Shaping an antibody Fv against a NUDIX domain protein

The starting design is an antibody Fv whose heavy and light chains sit side by side on a patch of strands and loops in a NUDIX domain-containing protein from Methanonatronarchaeia. All structures and effects on binding described here are computer predictions, not laboratory measurements.

Target sequence: MAKYTIIVCYRDNEFLLVYNPERGWEFPGGKIKENETPQKAAQREFKEETAYRPRSLKIIEKDREKSIFKAELGERTKQKSEYPIAFFRKLPENLSFPQKEYKKIIEKTKQRSKQNP

Starting design: VH: DVQLQESGPSLVKPSQTLSLTCSVTGDSISSGRWSWIRKFPGNRLEYMGFVNFNDSTGYNPSLKSRISITRDTSKNQYYLDLNSVTTEDTATYYCANKSMKYWGQGTLVTVSA VL: DIVLTQSPATLSVTPGNSVSLSCRASQSVLNLLHWYQQKSHESPRLLIKYATTLNSGIPSRFSGSGSGTDFTLSINSVETEDFGMYFCQQLFSLIPTFGGGTKLEIK

Backbone model:
Amino acid sequence: MAKYTIIVCYRDNEFLLVYNPERGWEFPGGKIKENETPQKAAQREFKEETAYRPRSLKIIEKDREKSIFKAELGERTKQKSEYPIAFFRKLPENLSFPQKEYKKIIEKTKQRSKQNP
Amino acid sequence: DVQLQESGPSLVKPSQTLSLTCSVTGDSISSGRWSWIRKFPGNRLEYMGFVNFNDSTGYNPSLKSRISITRDTSKNQYYLDLNSVTTEDTATYYCANKSMKYWGQGTLVTVSA
Amino acid sequence: DIVLTQSPATLSVTPGNSVSLSCRASQSVLNLLHWYQQKSHESPRLLIKYATTLNSGIPSRFSGSGSGTDFTLSINSVETEDFGMYFCQQLFSLIPTFGGGTKLEIK
């Protein structure tokens, strides 16, 4: 059971990435804690990593491994963000994972997906 | 305490392959990104490349296809191979973790006939 | 490649005075810029992370400012142990690049 969440947060036509000092640019997210819903994990991880609350959080994909959410940028919190963040219209070169994985996730946020099994 | 230590020859002849080892203690190289950097005479620093936790690599284009960075997680070591060296490759070679908070002491490698 | 230009190349200062070192990038690196100190016969020492964040264990007389293309390392009340080389490094590109360095020497 390695269950984790990924949040694709938009501000206008730009998506938010966080800079992981051990890797590179990646979507906000992380492991879902025991007895924590995917929605709560998405809110918690996004706030911890970006110092913002997500708004209009919607699940896009859920399987045994991961939950992918789409959100809009909400209010800034009093917390200090864990890592640098930035908004991109196009993917930067210094990515944590292969570029095709990001493109696949972004594409899913633009498609209507089934939310009910 | 993370410690990195470079080891290998201090003298290499032109056209040979420079091979260095970085031994890491206090942390596991099975996660993160692990780097090689060099400092030329005259105090110019050059980032050479890295090996990732999944064995993917990134190399400085200036080294073209001469460079190879690999790792052995069972020994907690990672390696630099630089092929076809010239005297212009004379430098102090450092290994470092990705945040570059922890650096090895450096090893001077002289390329000379 | 993203080129980092450091100026001045050499800076002479009397201990107790304050100095600023410049690093200019050929294109925006956002806030992904680090500053290092390197003394003779030592490995580089990380001073400032992400343009402005003081690394743990670094004296508060060091500070960083700037974003995008123009960055400054400031040292308030320089001490004799501060002389040596100072390098900036950008981490925006896949392969980081370093500036050419500023030598800080005692006047």
């Amino acid at each position: 059971m390695a269950k984790y969440t990924i949040i694709v947060c938009y501000r206008d036509n730009e998506f938010l990435l966080v800079y992981n000092p051990e890797r590179g640019w990646e979507f906000p997210g992380g492991k879902i804690k025991e007895n924590e819903t995917p929605q709560k994990a998405a809110q918690r991880e996004f706030k911890e990593e970006t110092a913002y609350r997500p708004r209009s959080l919607k699940i896009i994909e859920k399987d045994r491994e991961k939950s992918i959410f789409k959100a809009e940028l909400g209010e800034r919190t009093k917390q200090k963000s864990e890592y640098p963040i930035a908004f991109f219209r196009k993917l930067p070169e210094n990515l944590s994972f292969p570029q095709k994985e990001y493109k696949k996730i972004i594409e899913k946020t633009k498609q209507r997906s089934k939310q009910n099994p | 305490d993370v410690q990195l230590q470079e080891s290998g020859p201090s003298l290499v002849k032109p056209s040979q392959t420079l091979s260095l080892t970085c031994s890491v203690t206090g942390d596991s190289i099975s996660s993160g990104r692990w780097s090689w950097i060099r400092k030329f005479p005259g105090n110019r620093l050059e980032y050479m490349g890295f090996v990732n936790f999944n064995d993917s690599t990134g190399y400085n284009p200036s080294l073209k296809s001469r460079i190879s960075i690999t790792r052995d997680t069972s020994k907690n070591q990672y390696y630099l191979d630089l092929n076809s060296v010239t005297t212009e490759d004379t430098a102090t070679y450092y290994c470092a973790n990705k945040s570059m908070k922890y650096w090895g002491q450096g090893t001077l490698v002289t390329v000379s006939a | 490649d993203i080129v980092l230009t450091q100026s001045p190349a050499t800076l002479s200062v009397t201990p107790g005075n304050s100095v600023s070192l410049s690093c200019r990038a050929s294109q925006s690196v956002l806030n992904l810029l680090h500053w290092y100190q390197q003394k003779s016969h030592e490995s580089p020492r990380l001073l400032i992370k992400y343009a402005t964040t003081l690394n743990s264990g670094i004296p508060s007389r060091f500070s960083g400012s700037g974003s995008g293309t123009d960055f400054t390392l400031s040292i308030n009340s320089v001490e004799t142990e501060d002389f040596g080389m100072y390098f900036c490094q950008q981490l925006f590109s896949l392969i980081p690049t370093f500036g050419g360095g500023t030598k800080l020497e005692i006047k």

Residues are numbered sequentially along each chain, not by an antibody convention. Heavy Arg33, Phe53 and Lys98 gather around target Arg23, with Arg33 and Lys98 hydrogen bonding to its backbone. Light Leu30, Leu32 and Tyr50 together cover target Tyr19, Trp25 and Pro84, while light Leu91 and Leu94 meet target Asn94. Each variant is made from, and compared with, the best design so far, called the parent sequence.

Light F92V replaces a CDR-L3 phenylalanine that grazes target Trp25, Phe88 and Asn94. The variant is predicted to bind far worse. No reliable bound arrangement emerges, suggesting that the ring supports the interface more than its faint contacts imply.

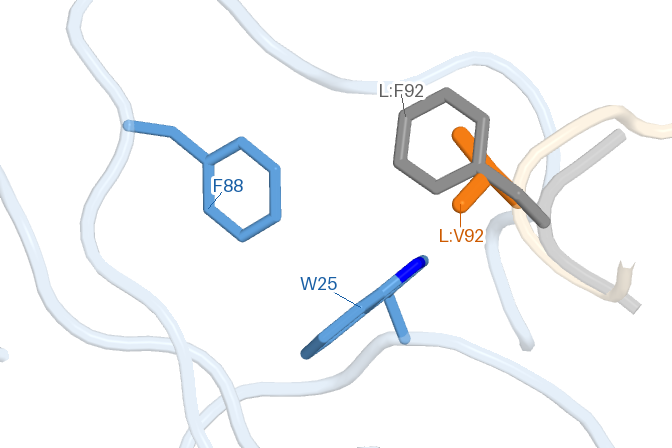
Light F92V near target Trp25 and Phe88, with the old side chain gray, the new one orange and target residues blue. Dashes in these pictures mark polar contacts in a single prediction; the text follows the consensus of the predictions, so the two can differ.

Light L30F enlarges a CDR-L1 leucine that rests against target Trp25. After this replacement, the binder is expected to bind more loosely. The ring lies against target Ala86 and Phe88 instead, and light Asn31 and Phe92 gain packing. These gains apparently do not make up for leaving Trp25.

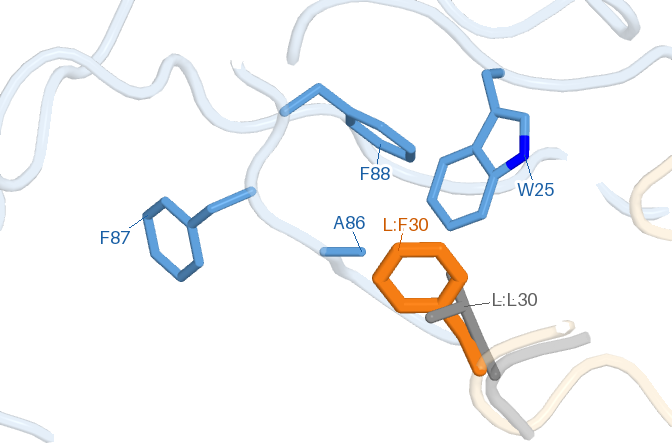
Light L30F with target Trp25, Ala86, Phe87 and Phe88.

Heavy R33D reverses the charge of the CDR-H1 arginine that lies along target Arg23 and bonds to its backbone. Predicted affinity decreases. Aspartate only brushes target Glu22 and Arg23, and heavy Phe53 and Lys98 lose packing too. A short acid cannot donate arginine's hydrogen bonds, which probably explains the loss.

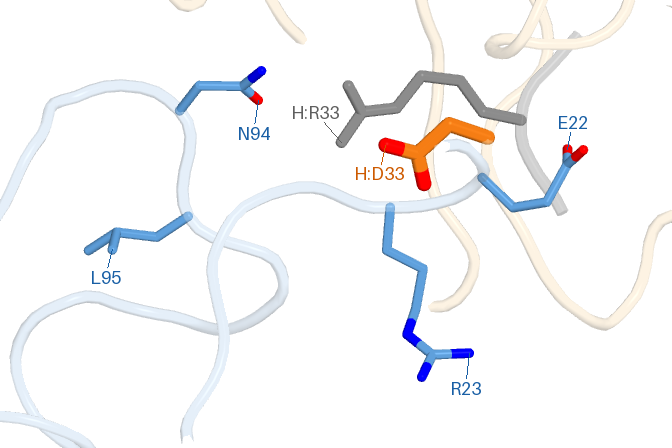
Heavy R33D with target Glu22, Arg23, Asn94 and Leu95.

Heavy K98P and light L94N come together. The CDR-H3 lysine spans target Pro21 to Arg23, and the CDR-L3 leucine leans on target Asn94. This variant is predicted to bind worse. Proline keeps only the Glu22 contact, and the new asparagine skims target Glu93 to Leu95. Proline may constrain its loop awkwardly, but either replacement could be responsible.

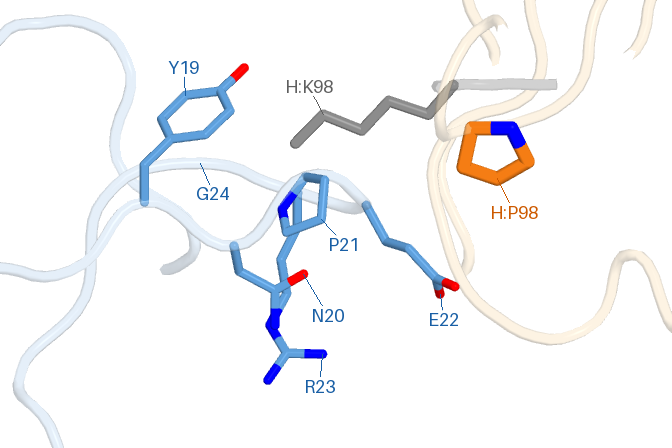
Heavy K98P beside target Tyr19 through Gly24.

Light S93G removes a CDR-L3 side chain that scarcely reaches target Asn94. The binder is now predicted to bind tighter. The glycine backbone hydrogen bonds to Asn94 and light Phe92 settles against target Phe88, although heavy Lys98 and light Leu94 lose some packing. Glycine's flexibility may let the loop present its backbone better. S93G enters the parent sequence.

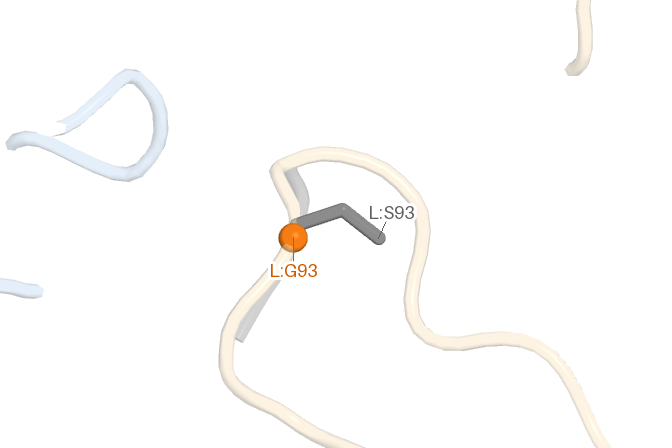
Light S93G, with no target residue close enough to be drawn.

Light L32M alters the CDR-L1 leucine nestled among target Tyr19, Trp25 and Pro84. Computed affinity is roughly maintained. Methionine touches the same residues, so another flexible, nonpolar side chain seems to serve equally well. The parent keeps leucine.

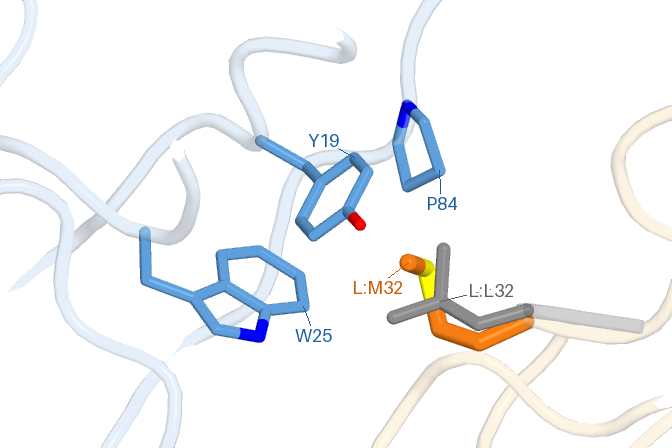
Light L32M with target Tyr19, Trp25 and Pro84.

Light L91V shortens a CDR-L3 residue whose backbone bonds to target Asn94. The variant is expected to bind about as well. Valine keeps that bond and adds packing and a backbone hydrogen bond with target Tyr19. Light Leu94 regains its contact, but light Phe92 loses its packing against target Phe88. The changes may cancel, and the parent is unchanged.

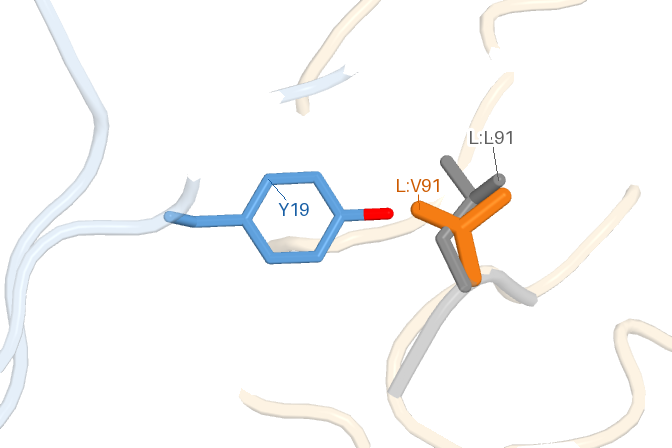
Light L91V beside target Tyr19.

Heavy K98G removes the lysine side chain, which in the current parent rests on target Glu22. After this replacement, modelled binding is tighter. Glycine itself makes little contact, but neighboring heavy Ser99 gains a backbone-to-backbone hydrogen bond with target Pro21. A smaller, freer residue probably lets the main chains approach each other. K98G is carried forward.

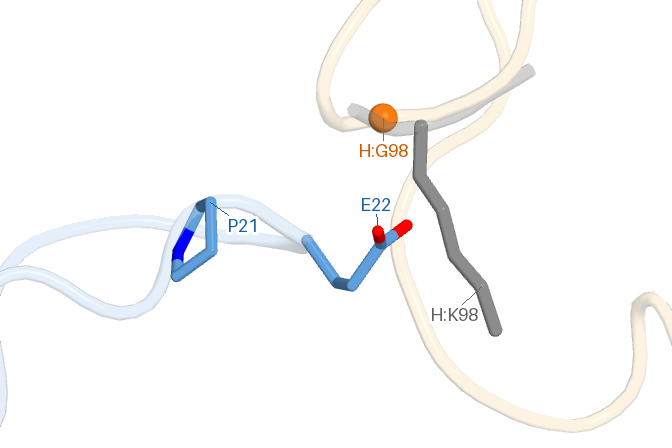
Heavy K98G with target Pro21 and Glu22.

Heavy N97R is paired with light G93S, which restores the original serine. In this parent, the CDR-H3 asparagine grazes target Glu22 and the glycine grazes target Asn94. Predicted affinity falls. Arginine forms a salt bridge with Glu22, yet heavy Arg33 loses a bond to the backbone of target Leu95, and heavy Ser99 loses its packing against target Pro21. Undoing the helpful glycine may contribute, so the arginine cannot be judged separately.

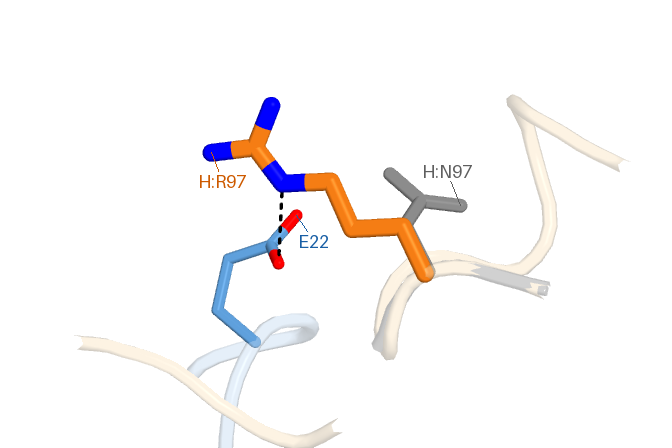
Heavy N97R beside target Glu22.

Light F92Y adds a hydroxyl to the ring lying against target Phe88. The variant is predicted to bind about as well as its parent. Tyrosine lightly touches target Trp25, Phe88, Pro92 and Asn94. Given the valine result, a large aromatic ring seems to matter more here than any particular contact. Phenylalanine stays.

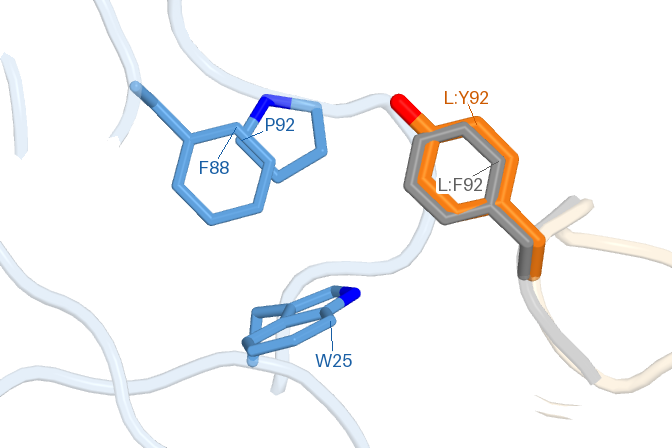
Light F92Y with target Trp25, Phe88 and Pro92.

Heavy R33E changes an arginine that now lies against target Arg23 and hydrogen bonds to Asn94 and the backbones of Glu22, Arg23 and Leu95. The binder is expected to bind far more loosely. The model finds no dependable placement for it. Like aspartate, glutamate lacks the donor groups that seem to tie these target segments to the heavy chain, and target Glu22 may repel it.

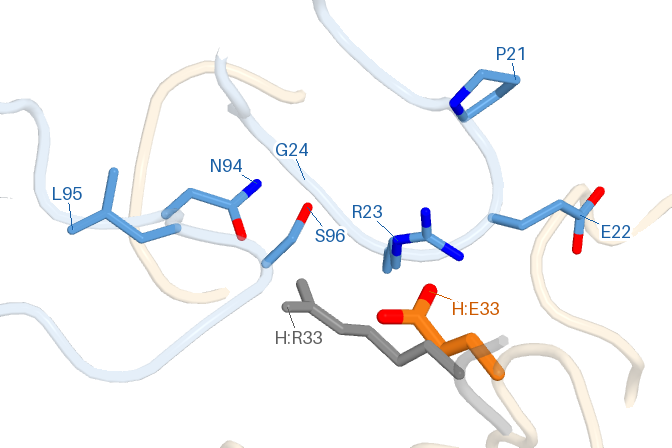
Heavy R33E, with the variant laid onto the earlier design's pose, near target Pro21 through Gly24 and Asn94 through Ser96.

Heavy S99F replaces the CDR-H3 serine that nestles against target Pro21 and hydrogen bonds to its backbone and to Glu22. Modelled affinity decreases. Phenylalanine still touches Pro21 but makes neither bond, suggesting that nonpolar bulk is a poor substitute for a close polar fit.

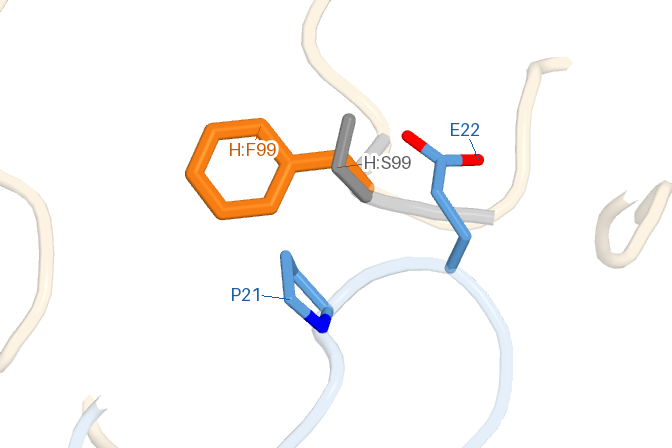
Heavy S99F with target Pro21 and Glu22.

Light L94N now appears alone, at a leucine only skimming target Glu93 and Asn94. The variant is predicted to bind far worse. Asparagine rests against Glu93, and the contacts do not explain so large a loss. Leucine may help maintain the shape of CDR-L3.

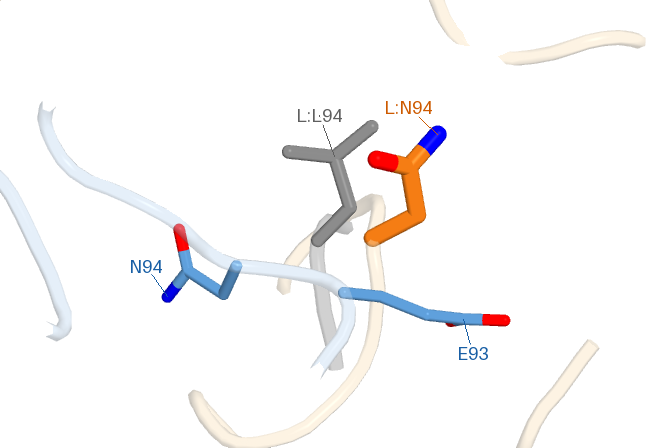
Light L94N with target Glu93 and Asn94.

Heavy G58A accompanies light L91S. The CDR-H2 glycine has no lasting target contact, while the leucine bonds through its backbone to target Asn94. After these replacements, the binder is predicted to bind tighter. Serine keeps that bond and adds one to target Tyr19, while heavy Ser99 and light Gly93 gain backbone bonds to target Glu22 and Asn94, respectively. The serine hydroxyl is a plausible cause, but alanine, though still out of contact, could act indirectly. Both join the parent sequence.

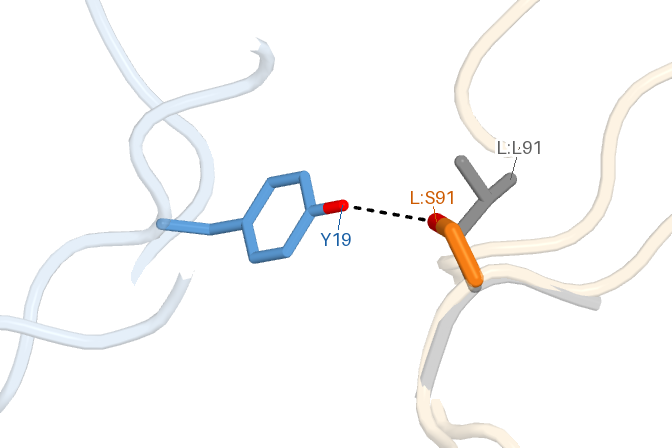
Light L91S beside target Tyr19.

Light L30Y and F92L change the leucine on target Trp25 and the phenylalanine grazing Trp25, Phe88 and Asn94. Predicted affinity drops sharply. Tyrosine finds no steady contact, and the new leucine only brushes Trp25 and Asn94. Both may contribute, since adding a ring at light 30 and removing one at light 92 were each unfavorable earlier.

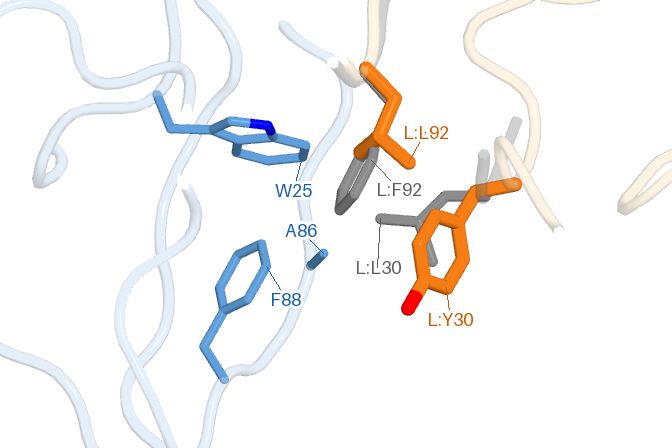
Light F92L and L30Y with target Trp25, Ala86 and Phe88.

Light L32F puts a ring in place of the leucine among target Tyr19, Trp25 and Pro84. This variant is expected to bind far worse. Phenylalanine touches the same residues, but light Leu30 loses Trp25, and light Ser91 bonds to Tyr19 through its backbone instead of its side chain. Despite new heavy-chain contacts with target Glu22, the rigid ring probably crowds its neighbors where flexible methionine did not.

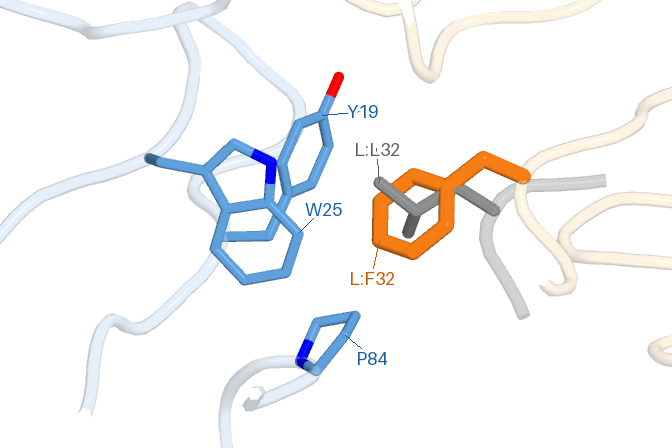
Light L32F with target Tyr19, Trp25 and Pro84.

The best design overall carries heavy G58A and K98G with light L91S and S93G. Its interface is modelled with confidence, and it is predicted to bind far better than the starting design.

Final design: VH: DVQLQESGPSLVKPSQTLSLTCSVTGDSISSGRWSWIRKFPGNRLEYMGFVNFNDSTAYNPSLKSRISITRDTSKNQYYLDLNSVTTEDTATYYCANGSMKYWGQGTLVTVSA VL: DIVLTQSPATLSVTPGNSVSLSCRASQSVLNLLHWYQQKSHESPRLLIKYATTLNSGIPSRFSGSGSGTDFTLSINSVETEDFGMYFCQQSFGLIPTFGGGTKLEIK

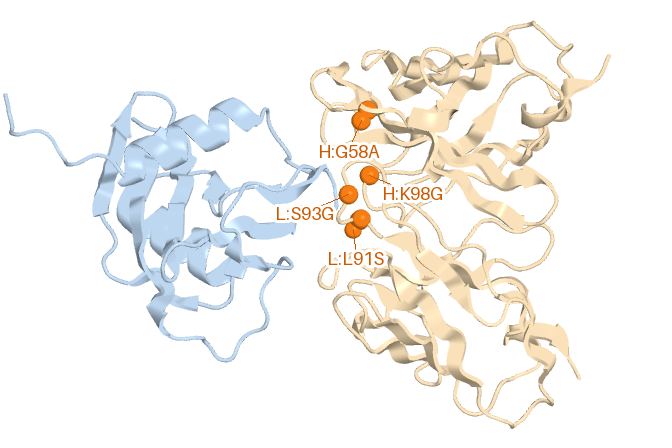
The whole final complex, with the target pale blue, the binder pale orange and side chains that differ from the start as orange spheres.

For this target, the predictions favor close hydrogen bonding beside a snug nonpolar patch. Target Pro21 to Arg23, Asn94 and Leu95 are best served by arginine at heavy 33, glycine at heavy 98 and light 93, and serine at heavy 99. Serine at light 91 reaches target Tyr19, though its benefit is seen only together with heavy Ala58. The surface of target Tyr19, Trp25 and Pro84 suits leucine at light 30 and leucine or methionine at light 32. Light Tyr50 also covers it, and heavy Phe53 meets target Phe97, but neither is varied. Light 92 appears to need an aromatic ring and light 94 its leucine, despite their sparse contacts. The predictions argue against acids at heavy 33, rings at light 30, light 32 or heavy 99, aliphatic side chains at light 92, and asparagine at light 94.